# A nanobody against Nocardioides arsenate reductase

The starting design is a 114-residue nanobody modelled against several strands and adjoining loops of arsenate reductase from Nocardioides. Every structure and binding outcome here comes from computation, and none is measured.

Target sequence: MDQSASGDAPGTGLAWADVEACTLPTADRPLRVAEFDDLFTTSLRSIDQPSDTYAHLVLTGDIELAHRARRLVEAEMACCSFFTFTISEPQPGNVSLDIDVLPAHAGVLTGLLDHARAVLAAAS

Starting nanobody: QVQLVESGGGLVQAGGSLRLSCAASGSIFSYHILGWYRQAPGKQRELVAAINANGETDYADSVKGRFTLSRDNAKNTVYLQMNSLKPEDTAVYYCNVLRGPSYWGQGTQVTVSS

The two are predicted to dock like this:
Amino acid sequence: MDQSASGDAPGTGLAWADVEACTLPTADRPLRVAEFDDLFTTSLRSIDQPSDTYAHLVLTGDIELAHRARRLVEAEMACCSFFTFTISEPQPGNVSLDIDVLPAHAGVLTGLLDHARAVLAAAS
Amino acid sequence: QVQLVESGGGLVQAGGSLRLSCAASGSIFSYHILGWYRQAPGKQRELVAAINANGETDYADSVKGRFTLSRDNAKNTVYLQMNSLKPEDTAVYYCNVLRGPSYWGQGTQVTVSS
Repeated sequence: MDQSASGDAPGTGLAWADVEACTLPTADRPLRVAEFDDLFTTSLRSIDQPSDTYAHLVLTGDIELAHRARRLVEAEMACCSFFTFTISEPQPGNVSLDIDVLPAHAGVLTGLLDHARAVLAAAS
Repeated sequence: QVQLVESGGGLVQAGGSLRLSCAASGSIFSYHILGWYRQAPGKQRELVAAINANGETDYADSVKGRFTLSRDNAKNTVYLQMNSLKPEDTAVYYCNVLRGPSYWGQGTQVTVSS
């Protein structure tokens, strides 16, 4: 993991990723964003945001959904994520994703959820 | 049953120090952002400090530079070190998760005399 000085590319990176100082190589960043987009597009069913620092997402899909979601969120948290993710699977193919951030990063959560809401609205 | 247990409060003179402890279950400690809240008489409960699983912290402006939140992963415990205490810090202090807590414990009383 490279934590060296950022490239400082304001307004040229990914919407929510540009808000925070994650400096992962560009190739790795596009891959994970595409995987989140794919996950939301195929599986996201609802978003509940009880506060500026917490959101609860419900996903549905095949029996491998929980496994794919866990790998994605673990990879995100391992690099330098501002998100704390919690995955539960009440039933096979029914996944709850809880997302928490520190108050200083409430804007990052807002950015992620605005994107997820746009994906959810386009799918309806 | 998941529990968070606060301790370490007491009476202290202004300028003094106290260390509060919050013992948490392993699952709460590992997968939640933990915070210290306080409630003074007649005031709303407010978040004072928060810490995530990576050890990153965030503080209310009123306590920055005086309070330090830390975690001990071996004991599943977070500590709030409170230095340079002021009478305005007098409150019941509560430990909880940041994720819209449903239940509050008894808290621990901190009283700062002038």

Residues are numbered sequentially along each chain, without an antibody numbering scheme. All changes are in the binder.

Each of the nanobody's binding loops, or CDRs, reaches the target. In CDR1, the backbone of Y31 hydrogen-bonds to target T86, and I33 rests against target D100, V101 and L102. In CDR2, N52, E56 and D58 gather around target L102, with E56 hydrogen-bonding to target H105 and D58 to the backbone of target A104. In CDR3, L98 meets target P103, while R99 lies against target Y54, hydrogen-bonds to target T86 and forms salt bridges with target D98 and D100.

## The loops around target D100 and L102

Predicted binding by the Y31H+I33Y variant falls far behind that of the starting design. It cannot be placed reliably on the target, so its contacts are unknown. A tyrosine ring may be too large for the space I33 fills beside target D100 to L102, though the histidine could also contribute.

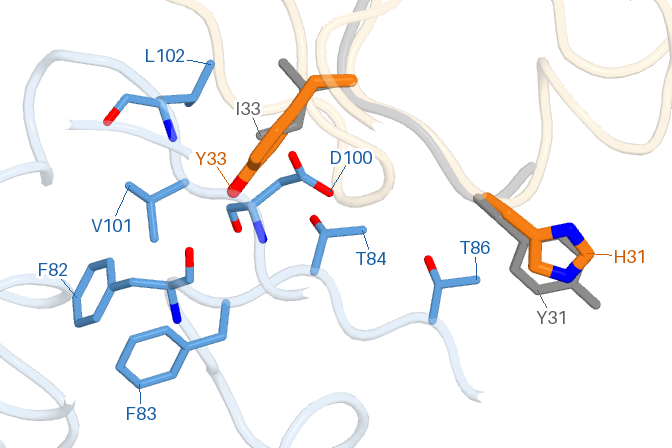
Y31H+I33Y is overlaid on the earlier pose near target T86 and D100 to L102, with old side chains gray, new ones orange and target residues blue. Each close-up shows one of several predicted models, with close polar atoms joined by dashes; only those that persist from model to model count as bonds in the text.

The computed outcome for I33L+E56R is strongly negative, again with no dependable pose. Leucine moves the branch point of the CDR1 side chain, while arginine reverses the charge facing target H105 and cannot accept a hydrogen bond as glutamate does. Either could disturb the fit.

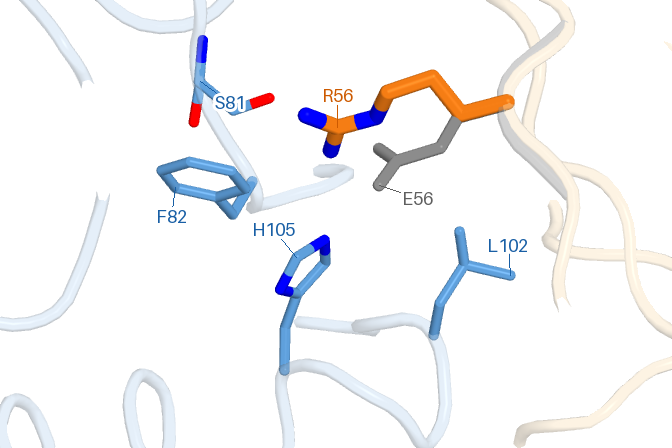
E56R is overlaid on the earlier pose beside target S81, L102 and H105.

In terms of modelled binding, I33Y+R99K is a large step backward, and its placement is uncertain. Lysine keeps the positive charge but lacks arginine's broad, flat hydrogen-bonding group, which reaches target T86, D98 and D100. Its effect cannot be separated from the tyrosine's.

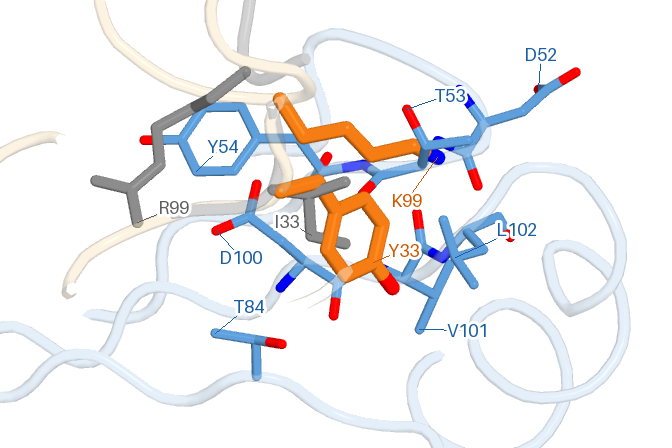
I33Y+R99K is superimposed on the earlier pose near target Y54, D100 and L102.

E56F+D58L+R99I brings a heavy loss in predicted complex formation. No trustworthy pose emerges, but these hydrocarbon side chains cannot reproduce the hydrogen bonds to target H105 and A104 or the salt bridges to target D98 and D100, which plausibly explains the result.

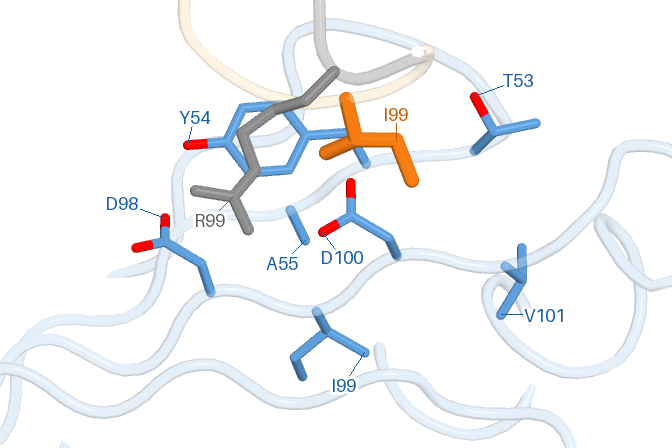
R99I is overlaid on the earlier pose beside target Y54, D98 and D100.

N52E+E56L+L98V is predicted to be a major setback, with its contacts unresolved. It puts a charge where N52 met target L102, removes the hydrogen-bond partner of target H105 and shortens the side chain against target P103. Any of these might matter.

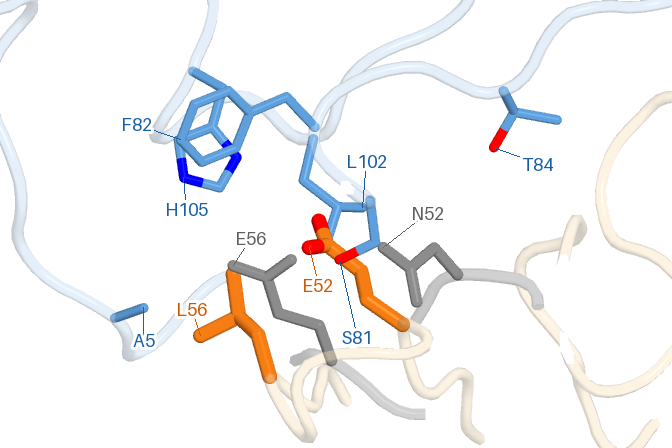
N52E+E56L is shown with target S81, F82, L102 and H105.

With Y31T+D58E, computed binding goes up, and this variant becomes the working design. T31 rests against target T86, although the hydrogen bonds to that residue from binder positions 31 and 99 disappear. E58 keeps aspartate's contacts with target L102, P103 and A104, including the backbone hydrogen bond. Its extra carbon may ease the reach, but the contacts do not clearly explain the gain.

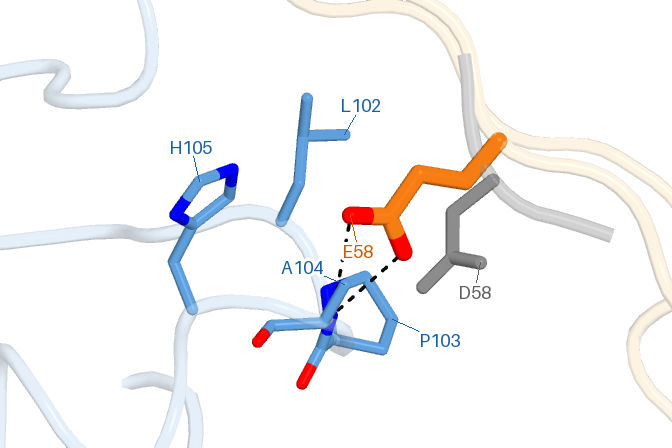
D58E is shown along the target loop from L102 to H105.

## Between target S81 and P103

Predicted binding by N54L+L98Q trails far behind the working design. In that design, N54 of CDR2 hydrogen-bonds to the backbone of target S81, whereas leucine only grazes target M77 on a helix. Q98 trades the nonpolar contact with target P103 for hydrogen bonds to target T53, and binder L47 now meets P103. The new contacts apparently do not repay those lost.

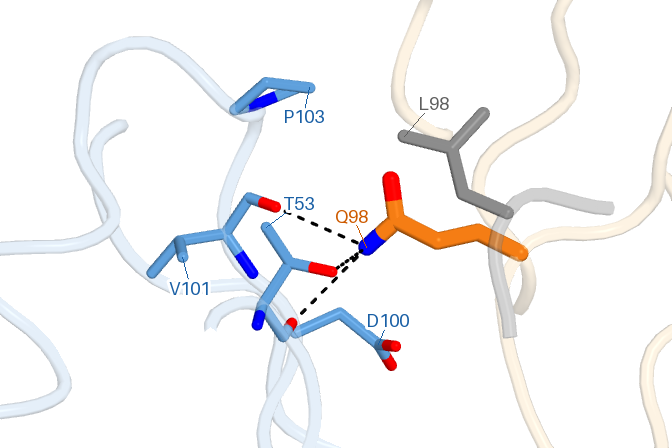
L98Q is shown with target T53, D100, V101 and P103.

The computed outcome for I33L+A50L is negative. In CDR2, L50 presses against target L102, which alanine only brushed, while L33 leaves target D100 and V101 for T84, keeping L102. The binder shifts, separating E58 from target A104 and T31 from target T86, although E56 gains contact with target H105. Added bulk in one place seems to cost contacts elsewhere.

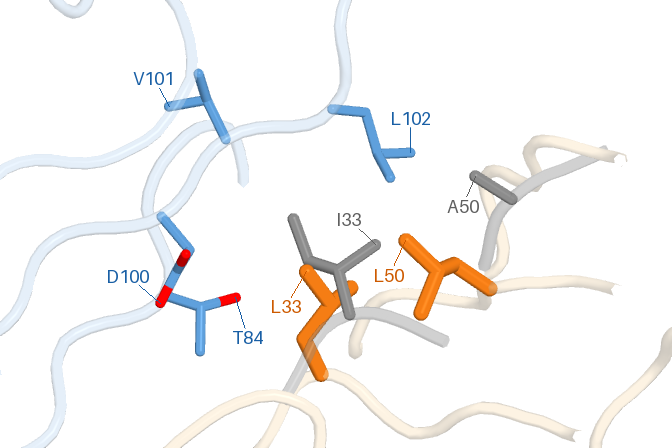
I33L+A50L is shown with target T84 and D100 to L102.

For modelled binding, E58Y+R99N is a long step backward, leaving no reliable pose. Asparagine is short and neutral, so it cannot preserve the salt bridge to target D100. Tyrosine, meanwhile, removes the carboxylate that engaged the backbone of target A104.

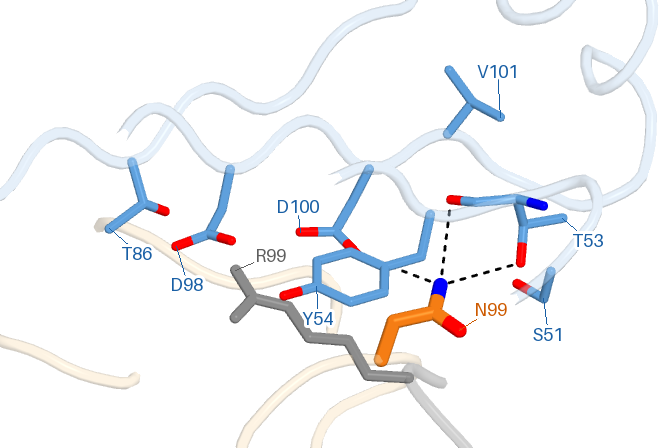
R99N is shown near target Y54, T86, D98 and D100.

I33V+E56T yields a gain in predicted complex formation, and both changes are carried forward. The smaller V33 only skims target D100 to L102. E56 had by now been hydrogen-bonding to target S81 and touching L102; T56 does the same, but also nestles against S81 and bonds to its backbone. Binder N54 gains a hydrogen bond to the backbone of target F83, and E58 to target H105. A short hydroxyl side chain may let CDR2 settle more closely, though valine could share the credit.

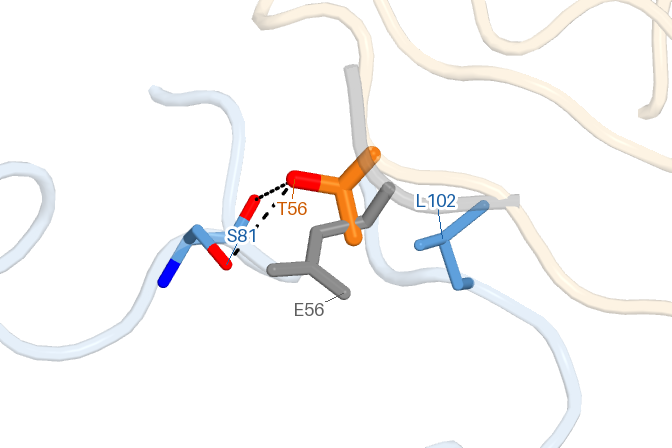
E56T is shown beside target S81 and L102.

## The target strands and the flanks of CDR2

T31K+I51T+R99K is expected to be a setback. K31 makes fuller contact with target T86 than threonine did, and CDR2 position 51 still just brushes target L102. K99 stays against target Y54 but loses the hydrogen bond to it and the salt bridge to target D100. The pose shifts, bringing binder H32 onto D100 and V33 onto L102. Positive charge alone may therefore be insufficient at position 99.

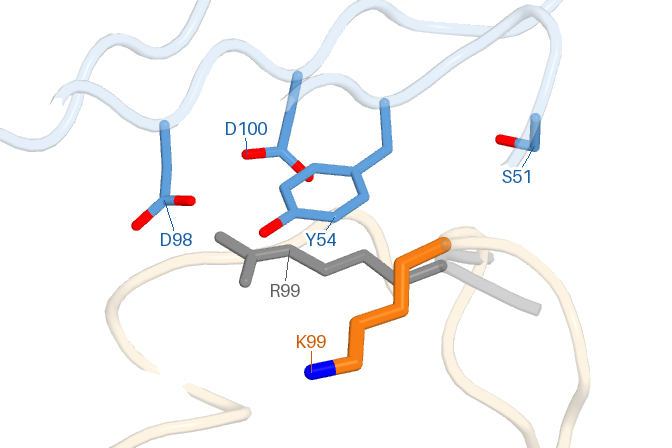
R99K is shown with target S51, Y54, D98 and D100.

With T31R+A50V, predicted binding goes down. R31 lies against target T86, which threonine only grazed, V50 keeps alanine's contact with target P103, and V33 closes on target L102. These contacts do not explain the decline.

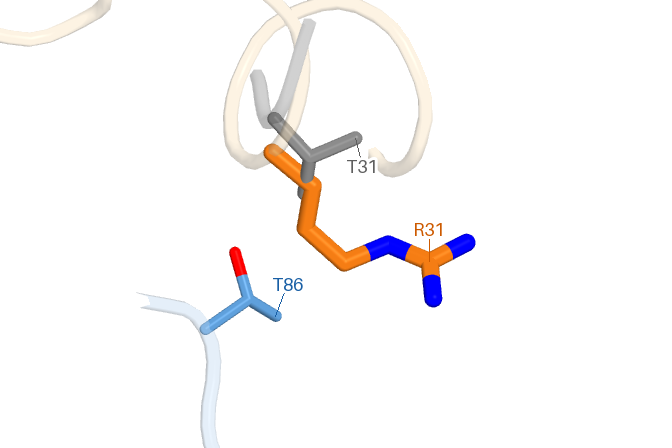
T31R is shown beside target T86.

Modelled binding by A50R+T57Q falls far short of the working design, and no dependable pose is found. A50 sat against target P103, and T57 lightly touched target L102. A long, charged arginine may not fit where a methyl group did, although the glutamine's part is unknown.

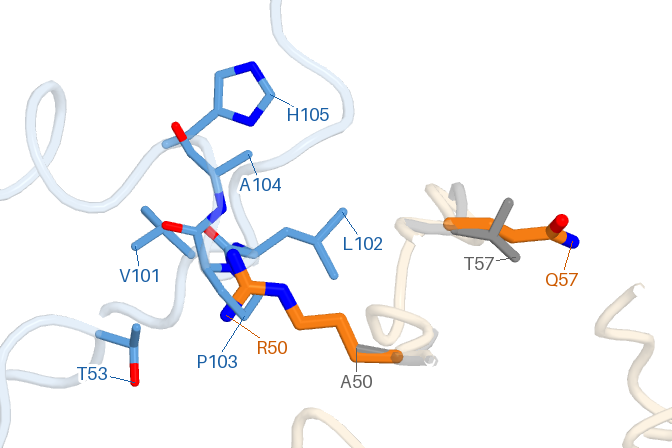
A50R+T57Q is overlaid on the earlier pose near target V101 to H105.

## The polar contacts of CDR2 and CDR3

The computed outcome for N54M+T56Y is negative. Methionine finds no lasting contact where asparagine bonded to the backbone of target S81 and F83. Y56 still touches target S81 but gives up threonine's hydrogen bonds and its contact with target L102. This stretch of target backbone appears to suit compact polar partners.

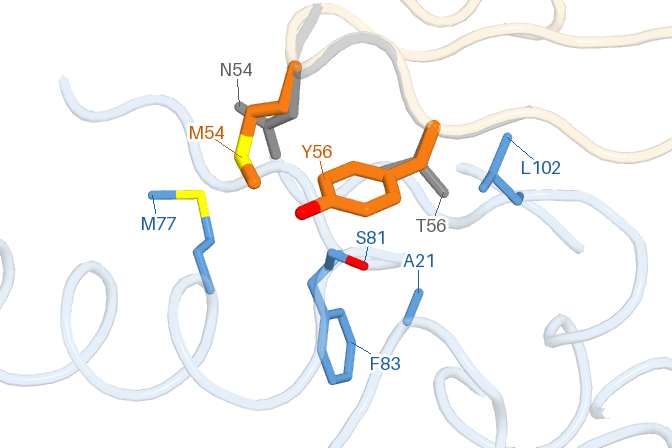
N54M+T56Y is shown near target M77, S81, F83 and L102, with the old binder laid onto the new pose.

In predicted binding, A53K+E58K+R99Y is a large step backward, with no reliable placement. Lysine replaces a small CDR2 alanine near target T84, the charge facing target A104 and H105 is reversed, and tyrosine cannot form the salt bridge to target D100. Each is a plausible liability.

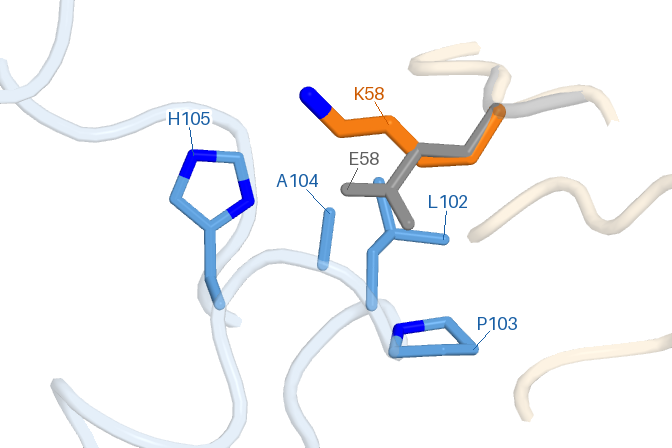
E58K is superimposed on the earlier pose beside target L102 to H105.

N52Q+E58W causes a steep loss in modelled complex formation. The longer Q52 moves its hydrogen bond from the backbone of target S81 to that of F82. W58 covers target L102 to A104 without glutamate's hydrogen bonds to A104 and H105. Binder N54 also loses its bond to target F83, and T56 a bond to target S81. New links from T31 and R99 to target T86, and from R99 to target D98, apparently cannot offset the disrupted CDR2 network.

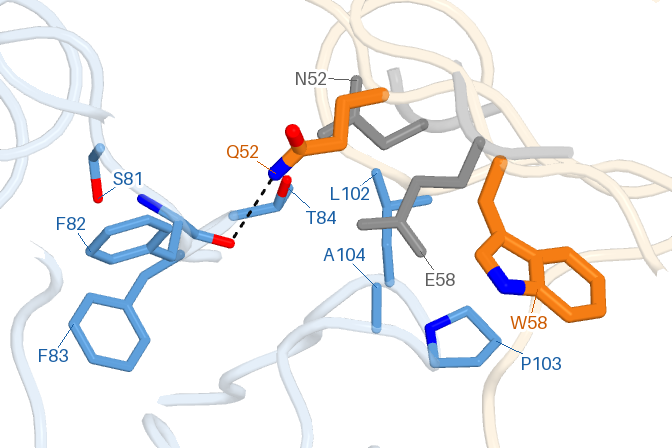
N52Q+E58W is shown with target S81 to T84 and L102 to A104.

E58D+R99N is predicted to be a severe setback, and its contacts cannot be assigned. Aspartate keeps the charge but has less reach toward target A104 and H105, while asparagine again removes the charged partner of target D100.

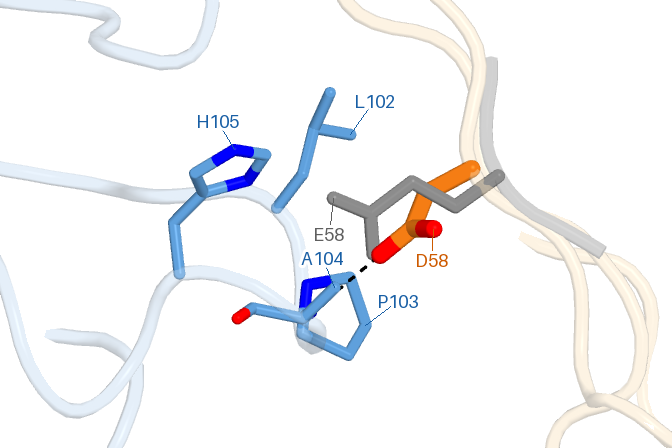
E58D is shown beside target L102, P103, A104 and H105.

## CDR1 and CDR2 at target L102

With V33I+L34I+P101A, computed binding goes up, and the variant becomes the working design. Restoring isoleucine turns valine's glancing contact with target D100 to L102 into firm packing. Binder positions 34 in CDR1 and 101 in CDR3 make no persistent target contact before or after. The packing is the visible explanation, but those other changes could help by altering loop shape.

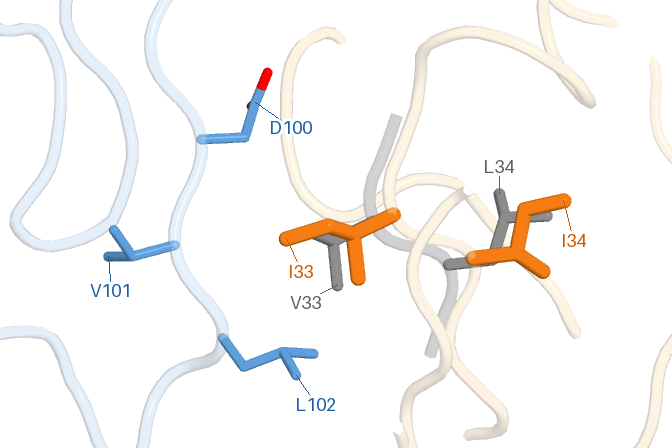
V33I+L34I is shown near target D100, V101 and L102.

Predicted binding by T56E+E58D lags far behind the working design. Both residues resume their starting contacts, with E56 bonding to target H105 and D58 to the backbone of target A104, and R99 regains its salt bridge to target D98. However, the hydrogen bonds from binder positions 52, 54 and 56 to the target's S81 to F83 stretch vanish. This suggests that T56 and E58 work as a pair, with threonine holding S81 while glutamate reaches H105.

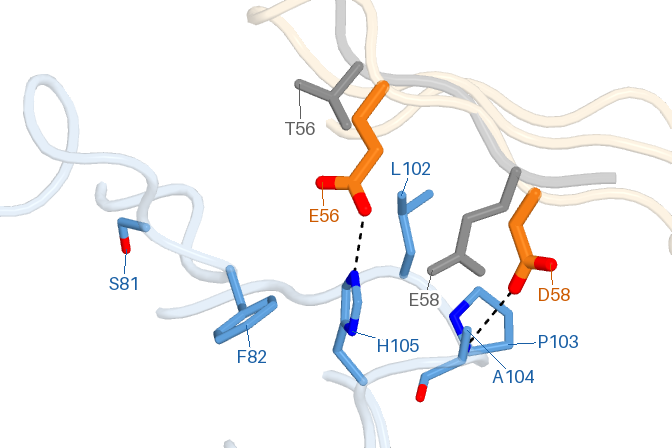
T56E+E58D is shown with target S81, F82 and L102 to H105.

## The interface as a whole

The best design overall is the one produced by V33I+L34I+P101A. Relative to the start it carries Y31T+L34I+E56T+D58E+P101A, with position 33 back at isoleucine. Its predicted binding is far better than the starting design's, and its interface is modelled with confidence.

Final sequence: QVQLVESGGGLVQAGGSLRLSCAASGSIFSTHIIGWYRQAPGKQRELVAAINANGTTEYADSVKGRFTLSRDNAKNTVYLQMNSLKPEDTAVYYCNVLRGASYWGQGTQVTVSS

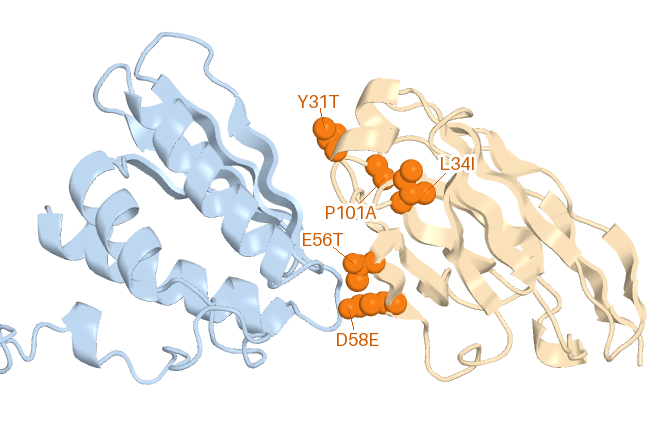
The final complex is shown with the target pale blue, the binder pale orange and the side chains that differ from the start as orange spheres.

The predictions favor a binder that surrounds target L102 and makes hydrogen bonds on either side of it. Short polar side chains at binder positions 52, 54 and 56, here asparagine, asparagine and threonine, engage target S81 and F83. Glutamate at 58 reaches the backbone of target A104 as well as H105. Medium-sized hydrophobic side chains supply packing, with I33 against target D100 to L102 and L98 against target P103. Arginine at 99 combines a salt bridge to target D100 with a hydrogen bond to target Y54.

The predictions disfavor variants with leucine or tyrosine at binder position 33, larger replacements for A50, longer or more hydrophobic side chains in the polar CDR2 network, or the tested replacements for L98 and R99, including lysine at 99. Because every variant combines changes, these preferences are inferences about individual positions. Taken together, they favor preserving the CDR2 hydrogen bonds and the CDR3 arginine over adding bulk for extra contact.